# Heavy- and light-chain changes at a RelE/ParE toxin interface

The target is a type II toxin-antitoxin system RelE/ParE family toxin, and the binder is an antibody Fv whose residues are numbered sequentially along each chain.

Target sequence: MWEVKVGKDVLKRAEKLPPANRKKLLEFIRGLYVTPFPQGFDVVPVKGKKAKKFGKRGVYRVRIGDYRLIYTVNWEDRIISLVELNPRGRAYK

Starting heavy-chain and light-chain sequences: VH: EVQLVESGGGLVQPGGSLRLSCAASGFTDDVFFLHWVRQAPGKGLEWVASIISGISFPSYADSVKGRFTISADTSKNTAYLQMNSLRAEDTAVYYCARDGESDSNWISTRYPFDYWGQGTLVTVSS VL: DIQMTQSPSSLSASVGDRVTITCRASQSIRNRLAWYQQKPGKAPKLLIYSANTLQSGVPSRFSGSRSGTDFTLTISSLQPEDFATYYCQQYSSWYTFGQGTKVEIK

Backbone model:
């Protein structure tokens, strides 16, 4: 079983999520206690210098509706850390 | 000063309901990981339920699943334990507890309990 | 489900004695082990977390150690205020408390 740590900025954004996105986030978090890669979620690795900012290995991104959650996996200590929750920008730039 | 204050305990008949409250004060954080722990008279400590307030993420001990509901109101720094279908074995002092995480940037879902209230007694008796 | 087997269930000791209390986890919990002190009519107080890290404000006569799944709380020189019940707690898979150890004055 995994330990899940949640950044306080992630919690603040999670409070303001639309109900459907919040429900999906909670479903994902429940899955993280069992596996870093819950079934039914589109998880991709984060690479390059952004990944190095959070650690050597195990930086991932998952889509939660119109939001992206970035999390890290510490395999040695079995800790998953939710580090960023960002809305997608609007289509108009 | 950090404080946790439980309330809502009392005498209730088997099958009855009670709602416990845990009011937190002196904490600087808007979100918290709060726990309920009970102790039957003359017995040891038993974890009951936990919640991360910001995302309303509850967890329960098997002995209370389906009967108890934990909730939180972050605007009031208060957590609640709705206890339904009460049984004699639910008789206990109910403590609320909170991690006192020294790192203000993180809430861990697996952290020991450094702040405790003084408890509220629930008696379930025929 | 992780069981915590705490021993002894009680002990008698004199002021100045070295006291040792043990907990065994039924499976690996790494260092996710805490020790609490509880006095009659009071809430528990956290003494040690992460198996061997002393909580702020706790006297240095308290210490913890780990060997595999075996955990030890030691009071190097028992003081009058240390007569209490002590609980271990695992926080690796939800939470489980040991049964408690009552430390009484001889």
């Amino acid at each position: 079983m995994w330990e899940v740590k949640v950044g306080k900025d992630v919690l603040k954004r999670a409070e303001k999520l639309p109900p459907a996105n919040r429900k999906k986030l909670l479903e994902f978090i429940r899955g993280l206690y069992v596996t870093p890669f819950p079934q039914g979620f589109d998880v991709v690795p984060v690479k390059g210098k952004k990944a190095k900012k959070f650690g050597k290995r195990g930086v991932y991104r998952v889509r939660i509706g119109d939001y992206r959650l970035i999390y890290t996996v510490n395999w040695e200590d079995r800790i998953i850390s939710l580090v960023e929750l960002n809305p997608r920008g609007r289509a108009y730039k | 000063e950090v404080q946790l204050v439980e309330s809502g305990g009392g005498l209730v008949q088997p099958g009855g309901s009670l709602r416990l409250s845990c009011a937190a004060s002196g904490f600087t954080d808007d979100v918290f990981f709060l726990h309920w722990v009970r102790q039957a008279p003359g017995k040891g400590l038993e974890w009951v339920a936990s919640i991360i307030s910001g995302i309303s993420f509850p967890s329960y001990a098997d002995s209370v699943k389906g009967r108890f509901t934990i909730s939180a109101d972050t605007s009031k720094n208060t957590a609640y334990l709705q206890m339904n279908s009460l049984r004699a074995e639910d008789t206990a002092v109910y403590y609320c507890a909170r991690d006192g995480e020294s790192d203000s940037n993180w809430i861990s879902t697996r952290y020991p309990f450094d702040y405790w209230g003084q408890g509220t007694l629930v008696t379930v008796s025929s | 489900d992780i069981q915590m087997t705490q021993s002894p269930s009680s002990l008698s000791a004199s002021v100045g004695d070295r006291v040792t209390i043990t907990c065994r986890a039924s499976q690996s919990i790494r260092n996710r082990l805490a020790w609490y002190q509880q006095k009659p009519g009071k809430a528990p107080k956290l003494l040690i977390y992460s198996a061997n890290t002393l909580q702020s404000g706790v006297p240095s006569r308290f210490s913890g150690s780990r060997s595999g799944t075996d955990f030890t709380l030691t009071i190097s020189s028992l003081q009058p205020e240390d007569f209490a019940t002590y609980y271990c707690q695992q926080y690796s898979s939800w939470y489980t408390f040991g049964q408690g150890t009552k430390v009484e004055i001889k």

Every structure and every binding outcome described here is computed; none is measured.

## Heavy-chain CDR-H2 and CDR-H3 across the target's helices and first strand

The S53T + F57L + T109I variant changes three heavy-chain residues of the starting design, which serves as the template. In CDR-H2, S53 has no steady contact, while F57 packs against target L26, I29, R30 and Y33. In CDR-H3, T109 pairs backbone to backbone with target V4 and rests on Y33. The predicted interface score is likely equal to the template's, so the starting design stays. L57 keeps only L26 and R30, whereas I109 adds V4 and V6 to its packing. Heavy-chain R110 also loses its hydrogen bond to the backbone of target M1. Gains and losses may cancel, but the three changes cannot be separated here.

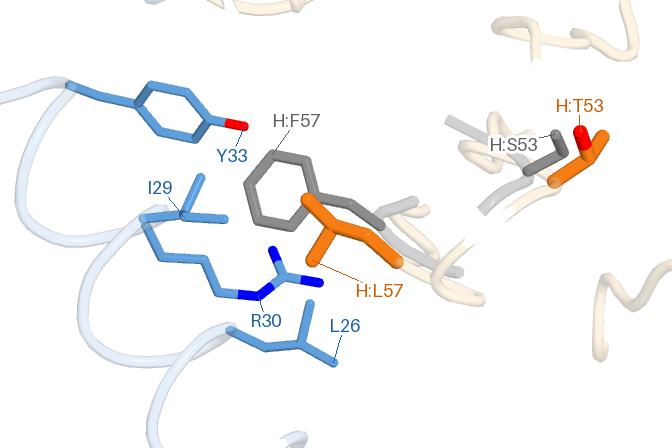
Heavy-chain F57L and S53T near target L26, I29, R30 and Y33, with the old side chains gray, the new ones orange and the target's residues blue. Throughout, dashed lines are the polar contacts of just the one model drawn; only those that persist from model to model count as bonds in the text.

The next variant is heavy-chain S104T, in CDR-H3. S104 uses its backbone to hydrogen-bond target K8. The S104T variant binds the target about equally, probably, and the template is unchanged. T104 keeps the same bond. Since the backbone makes this contact, a small change of side chain likely matters little.

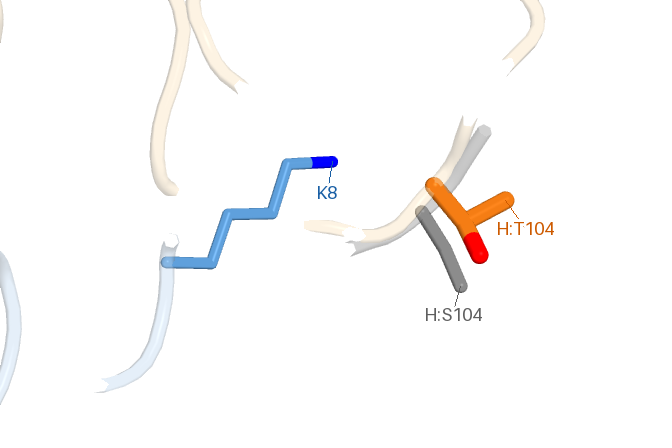
Heavy-chain S104T beside target K8.

Heavy-chain N105E + W106D alters two neighbours in CDR-H3. N105 pairs backbone to backbone with target K8, and W106 spreads over target K5, V6, G7, S81 and V83. The predicted call for this pair is that it reduces binding, and the template stays. The model gives neither new residue a trustworthy placement, so there are no new contacts to read. One plausible reason is that a small, charged aspartate cannot replace the broad packing of tryptophan, though the pair does not show which change does the harm.

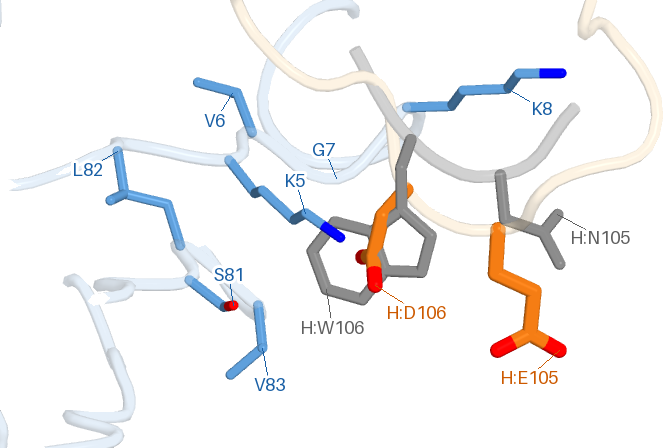
Heavy-chain W106D and N105E near target K5, V6, G7, K8, S81, L82 and V83.

Heavy-chain S56L + S104N + I107T spans CDR-H2 and CDR-H3. S56 only grazes target R22 and L26, and S104 makes its backbone bond to K8. I107 pairs with the backbone of target V6 and packs against K8 and L11. The predicted interface score is likely worse than the template's, and the variant is dropped. The three new residues cannot be placed reliably. Threonine is more polar than isoleucine and may suit the contact with L11 less well, but the loss cannot be assigned to any one change.

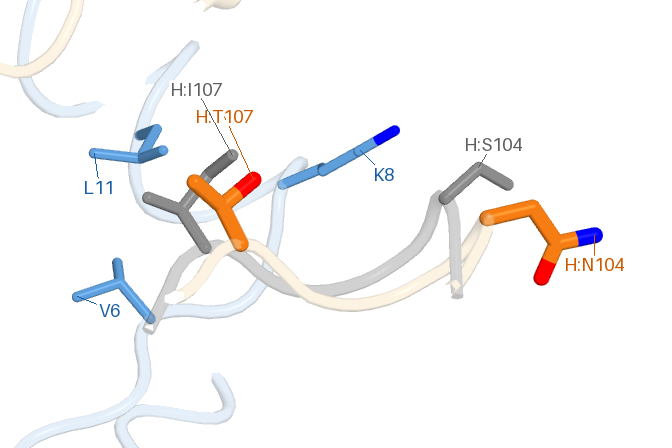
Heavy-chain I107T and S104N near target V6, K8 and L11.

Heavy-chain F57W + W106T + R110Y touches three contact residues at once. F57 covers the helix residues L26, I29, R30 and Y33, and W106 covers the strand residues K5, V6, G7, S81 and V83. The side chain of R110 hydrogen-bonds the backbone of target M1 and W2. This variant binds the target worse, probably, so the starting design remains the template. Again the new side chains have no dependable position. The swap of tryptophan for small threonine likely gives up packing, and tyrosine lacks arginine's positive charge near target E3, but the shares of the three changes are unknown.

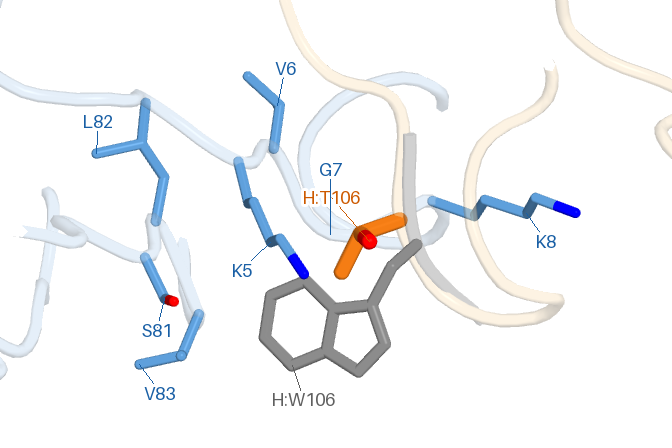
Heavy-chain W106T near target K5, V6, G7, K8, S81, L82 and V83.

## Heavy-chain position 108 and CDR-H1

Heavy-chain S108Q lengthens a polar side chain in CDR-H3. S108 hydrogen-bonds target E3. The predicted call is that the change does nothing to binding, and the template is kept. Q108 still bonds to E3 and also packs against target K5. Heavy-chain R110 gains packing on Y33 but loses its bond to the backbone of M1. Both serine and glutamine are polar and uncharged, which probably explains why E3 accepts either.

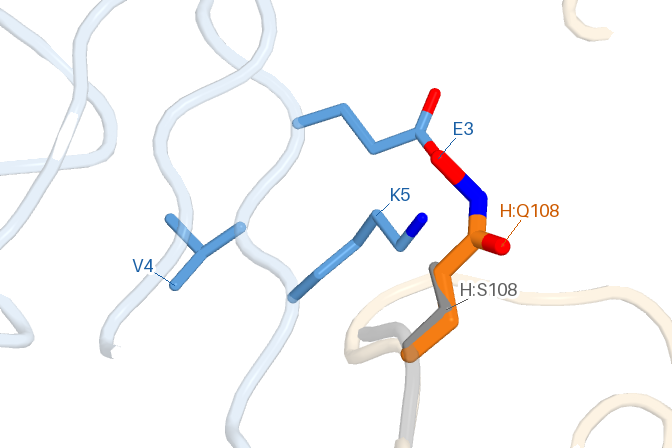
Heavy-chain S108Q near target E3, V4 and K5.

Heavy-chain D29E + S56D pairs a CDR-H1 change with one in CDR-H2. D29 forms a salt bridge with target K8, and S56 lies loosely near R22 and L26. The predicted interface score is likely equal to the template's, and nothing is carried forward. E29 keeps the salt bridge, D56 has only a faint contact with L26, and R110 again loses its bond to M1. Glutamate carries the same negative charge as aspartate, so the match to K8 likely survives.

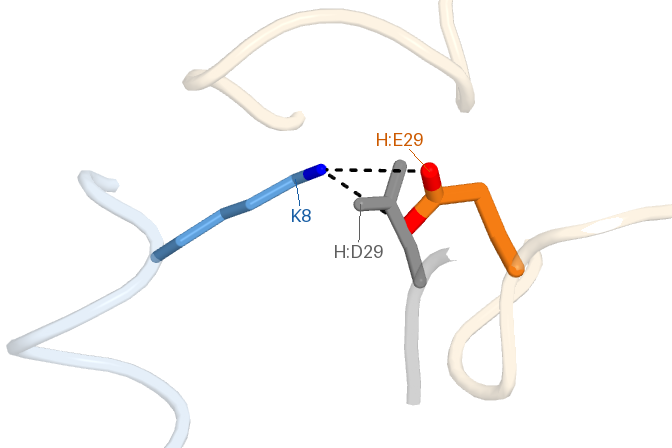
Heavy-chain D29E beside target K8.

## Heavy-chain position 57 and light-chain CDR-L3

Heavy-chain F57L now stands alone on the starting design. F57 packs against target L26, I29, R30 and Y33. The F57L variant binds the target better, probably, and it becomes the template. L57 holds L26, I29 and R30 but lets go of Y33. Leucine is still hydrophobic and so suits L26 and I29, but the contacts, one fewer than before, do not explain the gain.

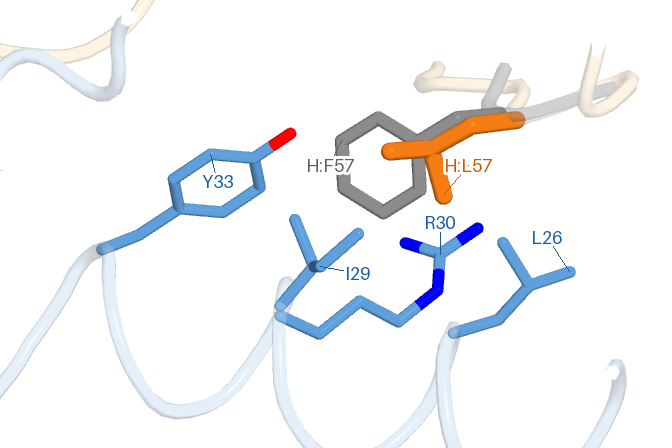
Heavy-chain F57L near target L26, I29, R30 and Y33.

Light-chain S92W puts a large aromatic residue in CDR-L3, where S92 has only a slight contact with target M1. The predicted call is that it enhances binding, and S92W joins F57L in the template. W92 itself has no steady contact in this model. Around it, light-chain S93 now packs against M1 and heavy-chain R110 forms a salt bridge with target E3, while heavy-chain G54 loses its backbone bond to R22. The benefit may be indirect, since the tryptophan's own contacts do not account for it.

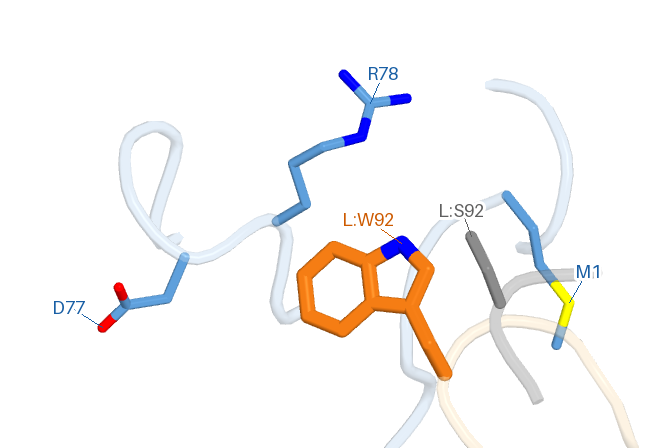
Light-chain S92W near target M1, D77 and R78.

## The centre of heavy-chain CDR-H3

Heavy-chain I107V + light-chain W92Y changes one residue on each chain. I107 pairs with the backbone of V6 and packs against K8 and L11; W92 has no steady contact. The predicted interface score is likely worse than the template's, which stays as it is. V107 keeps every contact of I107. Y92 lies lightly against M1 and R78, and light-chain S93 loses its packing on M1. The contacts do not settle which change is responsible.

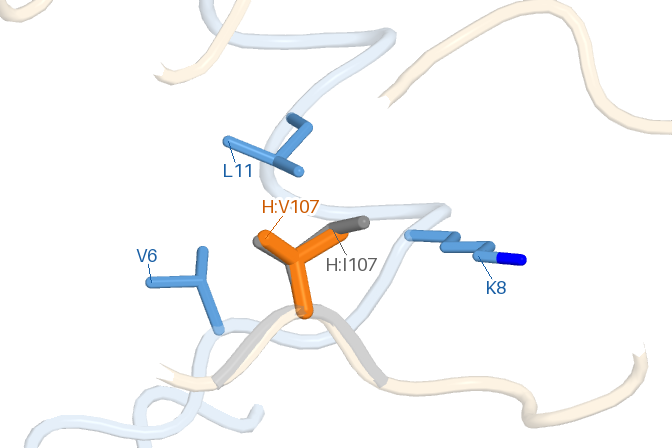
Heavy-chain I107V near target V6, K8 and L11.

Heavy-chain W106Y + I107V keeps light-chain W92 in place. W106 packs against K5, V6, G7, S81 and V83, and I107 has the contacts just described. This variant binds the target about equally, probably, and the template does not change. Y106 keeps K5, V6 and G7, V107 again matches isoleucine, and S93 again loses M1. Tyrosine is still aromatic, which likely preserves much of the packing. Because I107V costs nothing visible here, suspicion in the previous variant leans towards W92Y, without proof.

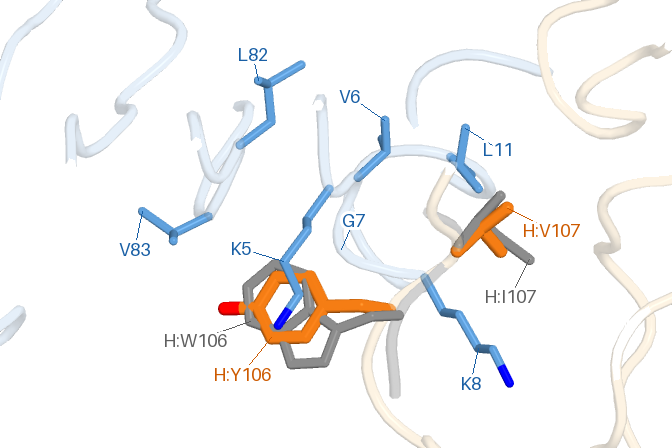
Heavy-chain W106Y and I107V near target K5, V6, G7, K8, L11, L82 and V83.

Heavy-chain S108P replaces the serine that hydrogen-bonds target E3. The predicted call is that it reduces binding, by a large margin, and the template stands. P108 has only faint contact with E3, V4 and K5. Heavy-chain W106 and T109 pick up some contacts, but heavy-chain D29 loses its salt bridge with K8. Proline has no polar side chain to bond E3, and its rigid ring may also disturb the loop.

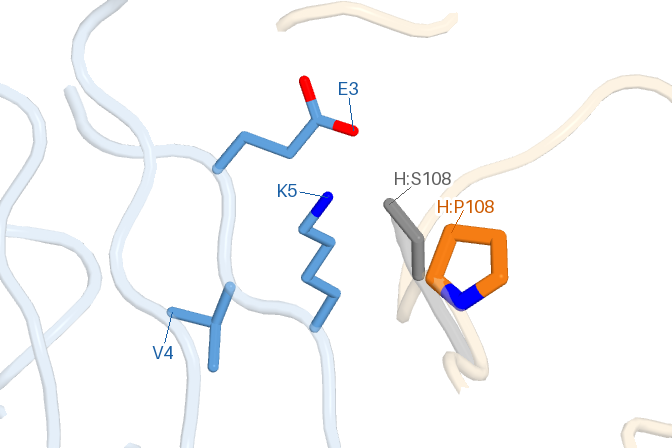
Heavy-chain S108P near target E3, V4 and K5.

Heavy-chain E101N + N105D + W106Y makes three changes in CDR-H3. E101 sits loosely by K8, N105 pairs with K8 through the backbone, and W106 packs against K5, V6, G7, S81 and V83. The predicted interface score is likely better than the template's, and all three changes are carried forward. N101 has no steady contact, D105 keeps the backbone pairing, and Y106 keeps all but V83. R110 bonds the backbone of W2, although light-chain R30 now sits near target R78, a like charge. A negative D105 near positive K8 may help, but the trio does not isolate it.

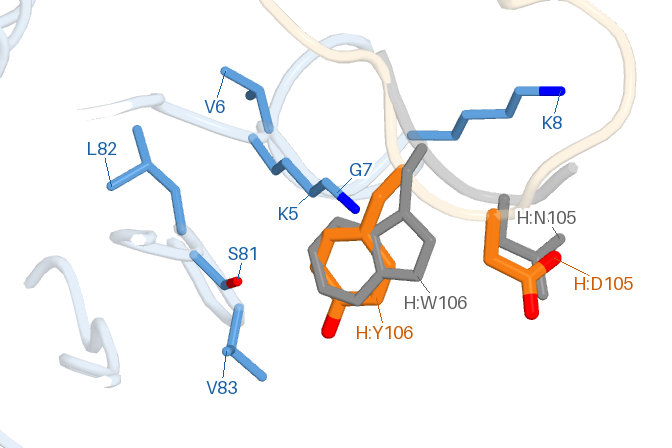
Heavy-chain W106Y and N105D near target K5, V6, G7, K8, S81, L82 and V83.

## CDR-H1 and the flanks of heavy-chain CDR-H3

Heavy-chain D30S removes a charge from CDR-H1, at a residue with no steady target contact. The D30S variant binds the target about equally, probably, and the template stays. S30 has no steady contact either, so there is likely little to gain or lose.

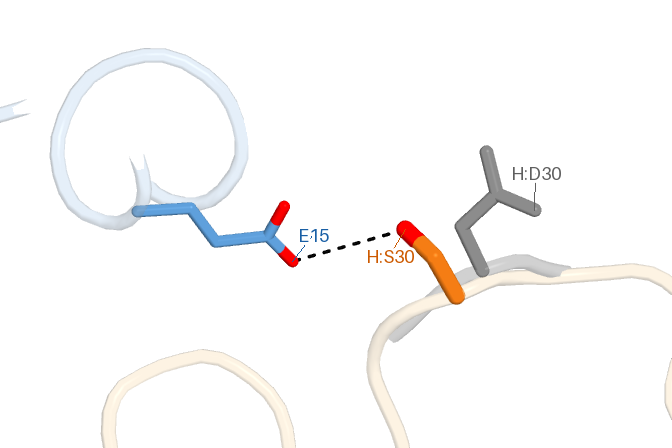
Heavy-chain D30S near target E15.

Heavy-chain S104P + T109I changes both sides of the loop's centre. S104 bonds K8 through its backbone. T109 pairs with the backbone of V4, adds a side-chain bond to that backbone, and packs against V4 and Y33. The predicted call is that the pair enhances binding, and both changes enter the template. P104 keeps only a light contact with K8. I109 retains the backbone pairing and packs against V4, V6 and Y33, while light-chain W92 now reaches R78. The extra hydrophobic contact of isoleucine is a likely contributor, but proline's share is unknown.

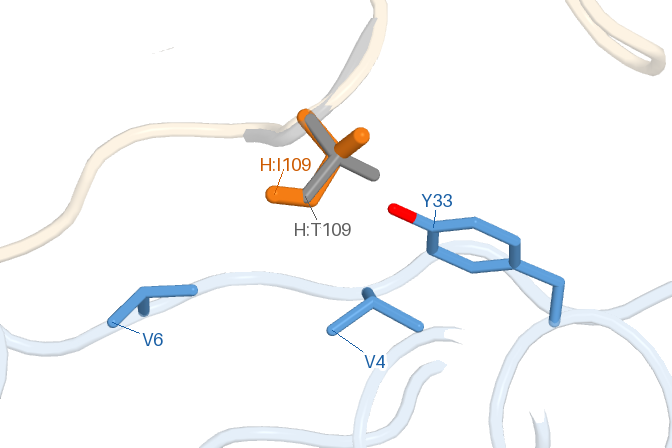
Heavy-chain T109I near target V4, V6 and Y33.

## The complete interface

This last variant is the overall best, predicted to bind far better than the starting design. It carries heavy-chain F57L, E101N, S104P, N105D, W106Y and T109I, with light-chain S92W.

Final heavy-chain and light-chain sequences: VH: EVQLVESGGGLVQPGGSLRLSCAASGFTDDVFFLHWVRQAPGKGLEWVASIISGISLPSYADSVKGRFTISADTSKNTAYLQMNSLRAEDTAVYYCARDGNSDPDYISIRYPFDYWGQGTLVTVSS VL: DIQMTQSPSSLSASVGDRVTITCRASQSIRNRLAWYQQKPGKAPKLLIYSANTLQSGVPSRFSGSRSGTDFTLTISSLQPEDFATYYCQQYWSWYTFGQGTKVEIK

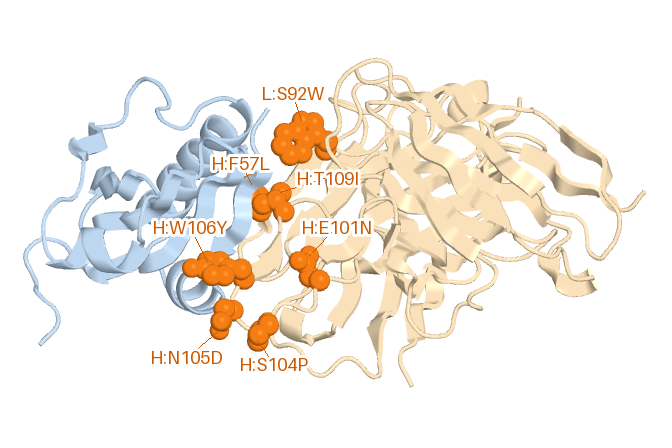
The whole final complex, with the target pale blue, the binder pale orange and the side chains that differ from the start shown as orange spheres.

## What this target wants from a binder

The predictions favor a heavy-chain CDR-H3 that runs along the target's first strand, pairing by backbone with V4, V6 and K8. Position 106 wants an aromatic residue over K5, V6 and G7; tyrosine serves, while aspartate and threonine appear only in losing combinations. Position 107 wants an aliphatic residue, isoleucine or valine, and position 109 accepts isoleucine against V4, V6 and Y33. Position 108 wants a small or medium polar residue for E3, and proline there is the clearest thing to avoid. Proline at 104 is acceptable alongside T109I.

In CDR-H2, leucine at 57 is favored over phenylalanine against the helix, beside an unvaried I55 that packs against L11, A14 and L26. On the light chain, tryptophan at 92 is favored over serine, and tyrosine there is doubtful. Light-chain R32, never varied, forms a salt bridge with E3, which suggests keeping positive charge near that residue. Positive charge near R78 deserves more caution.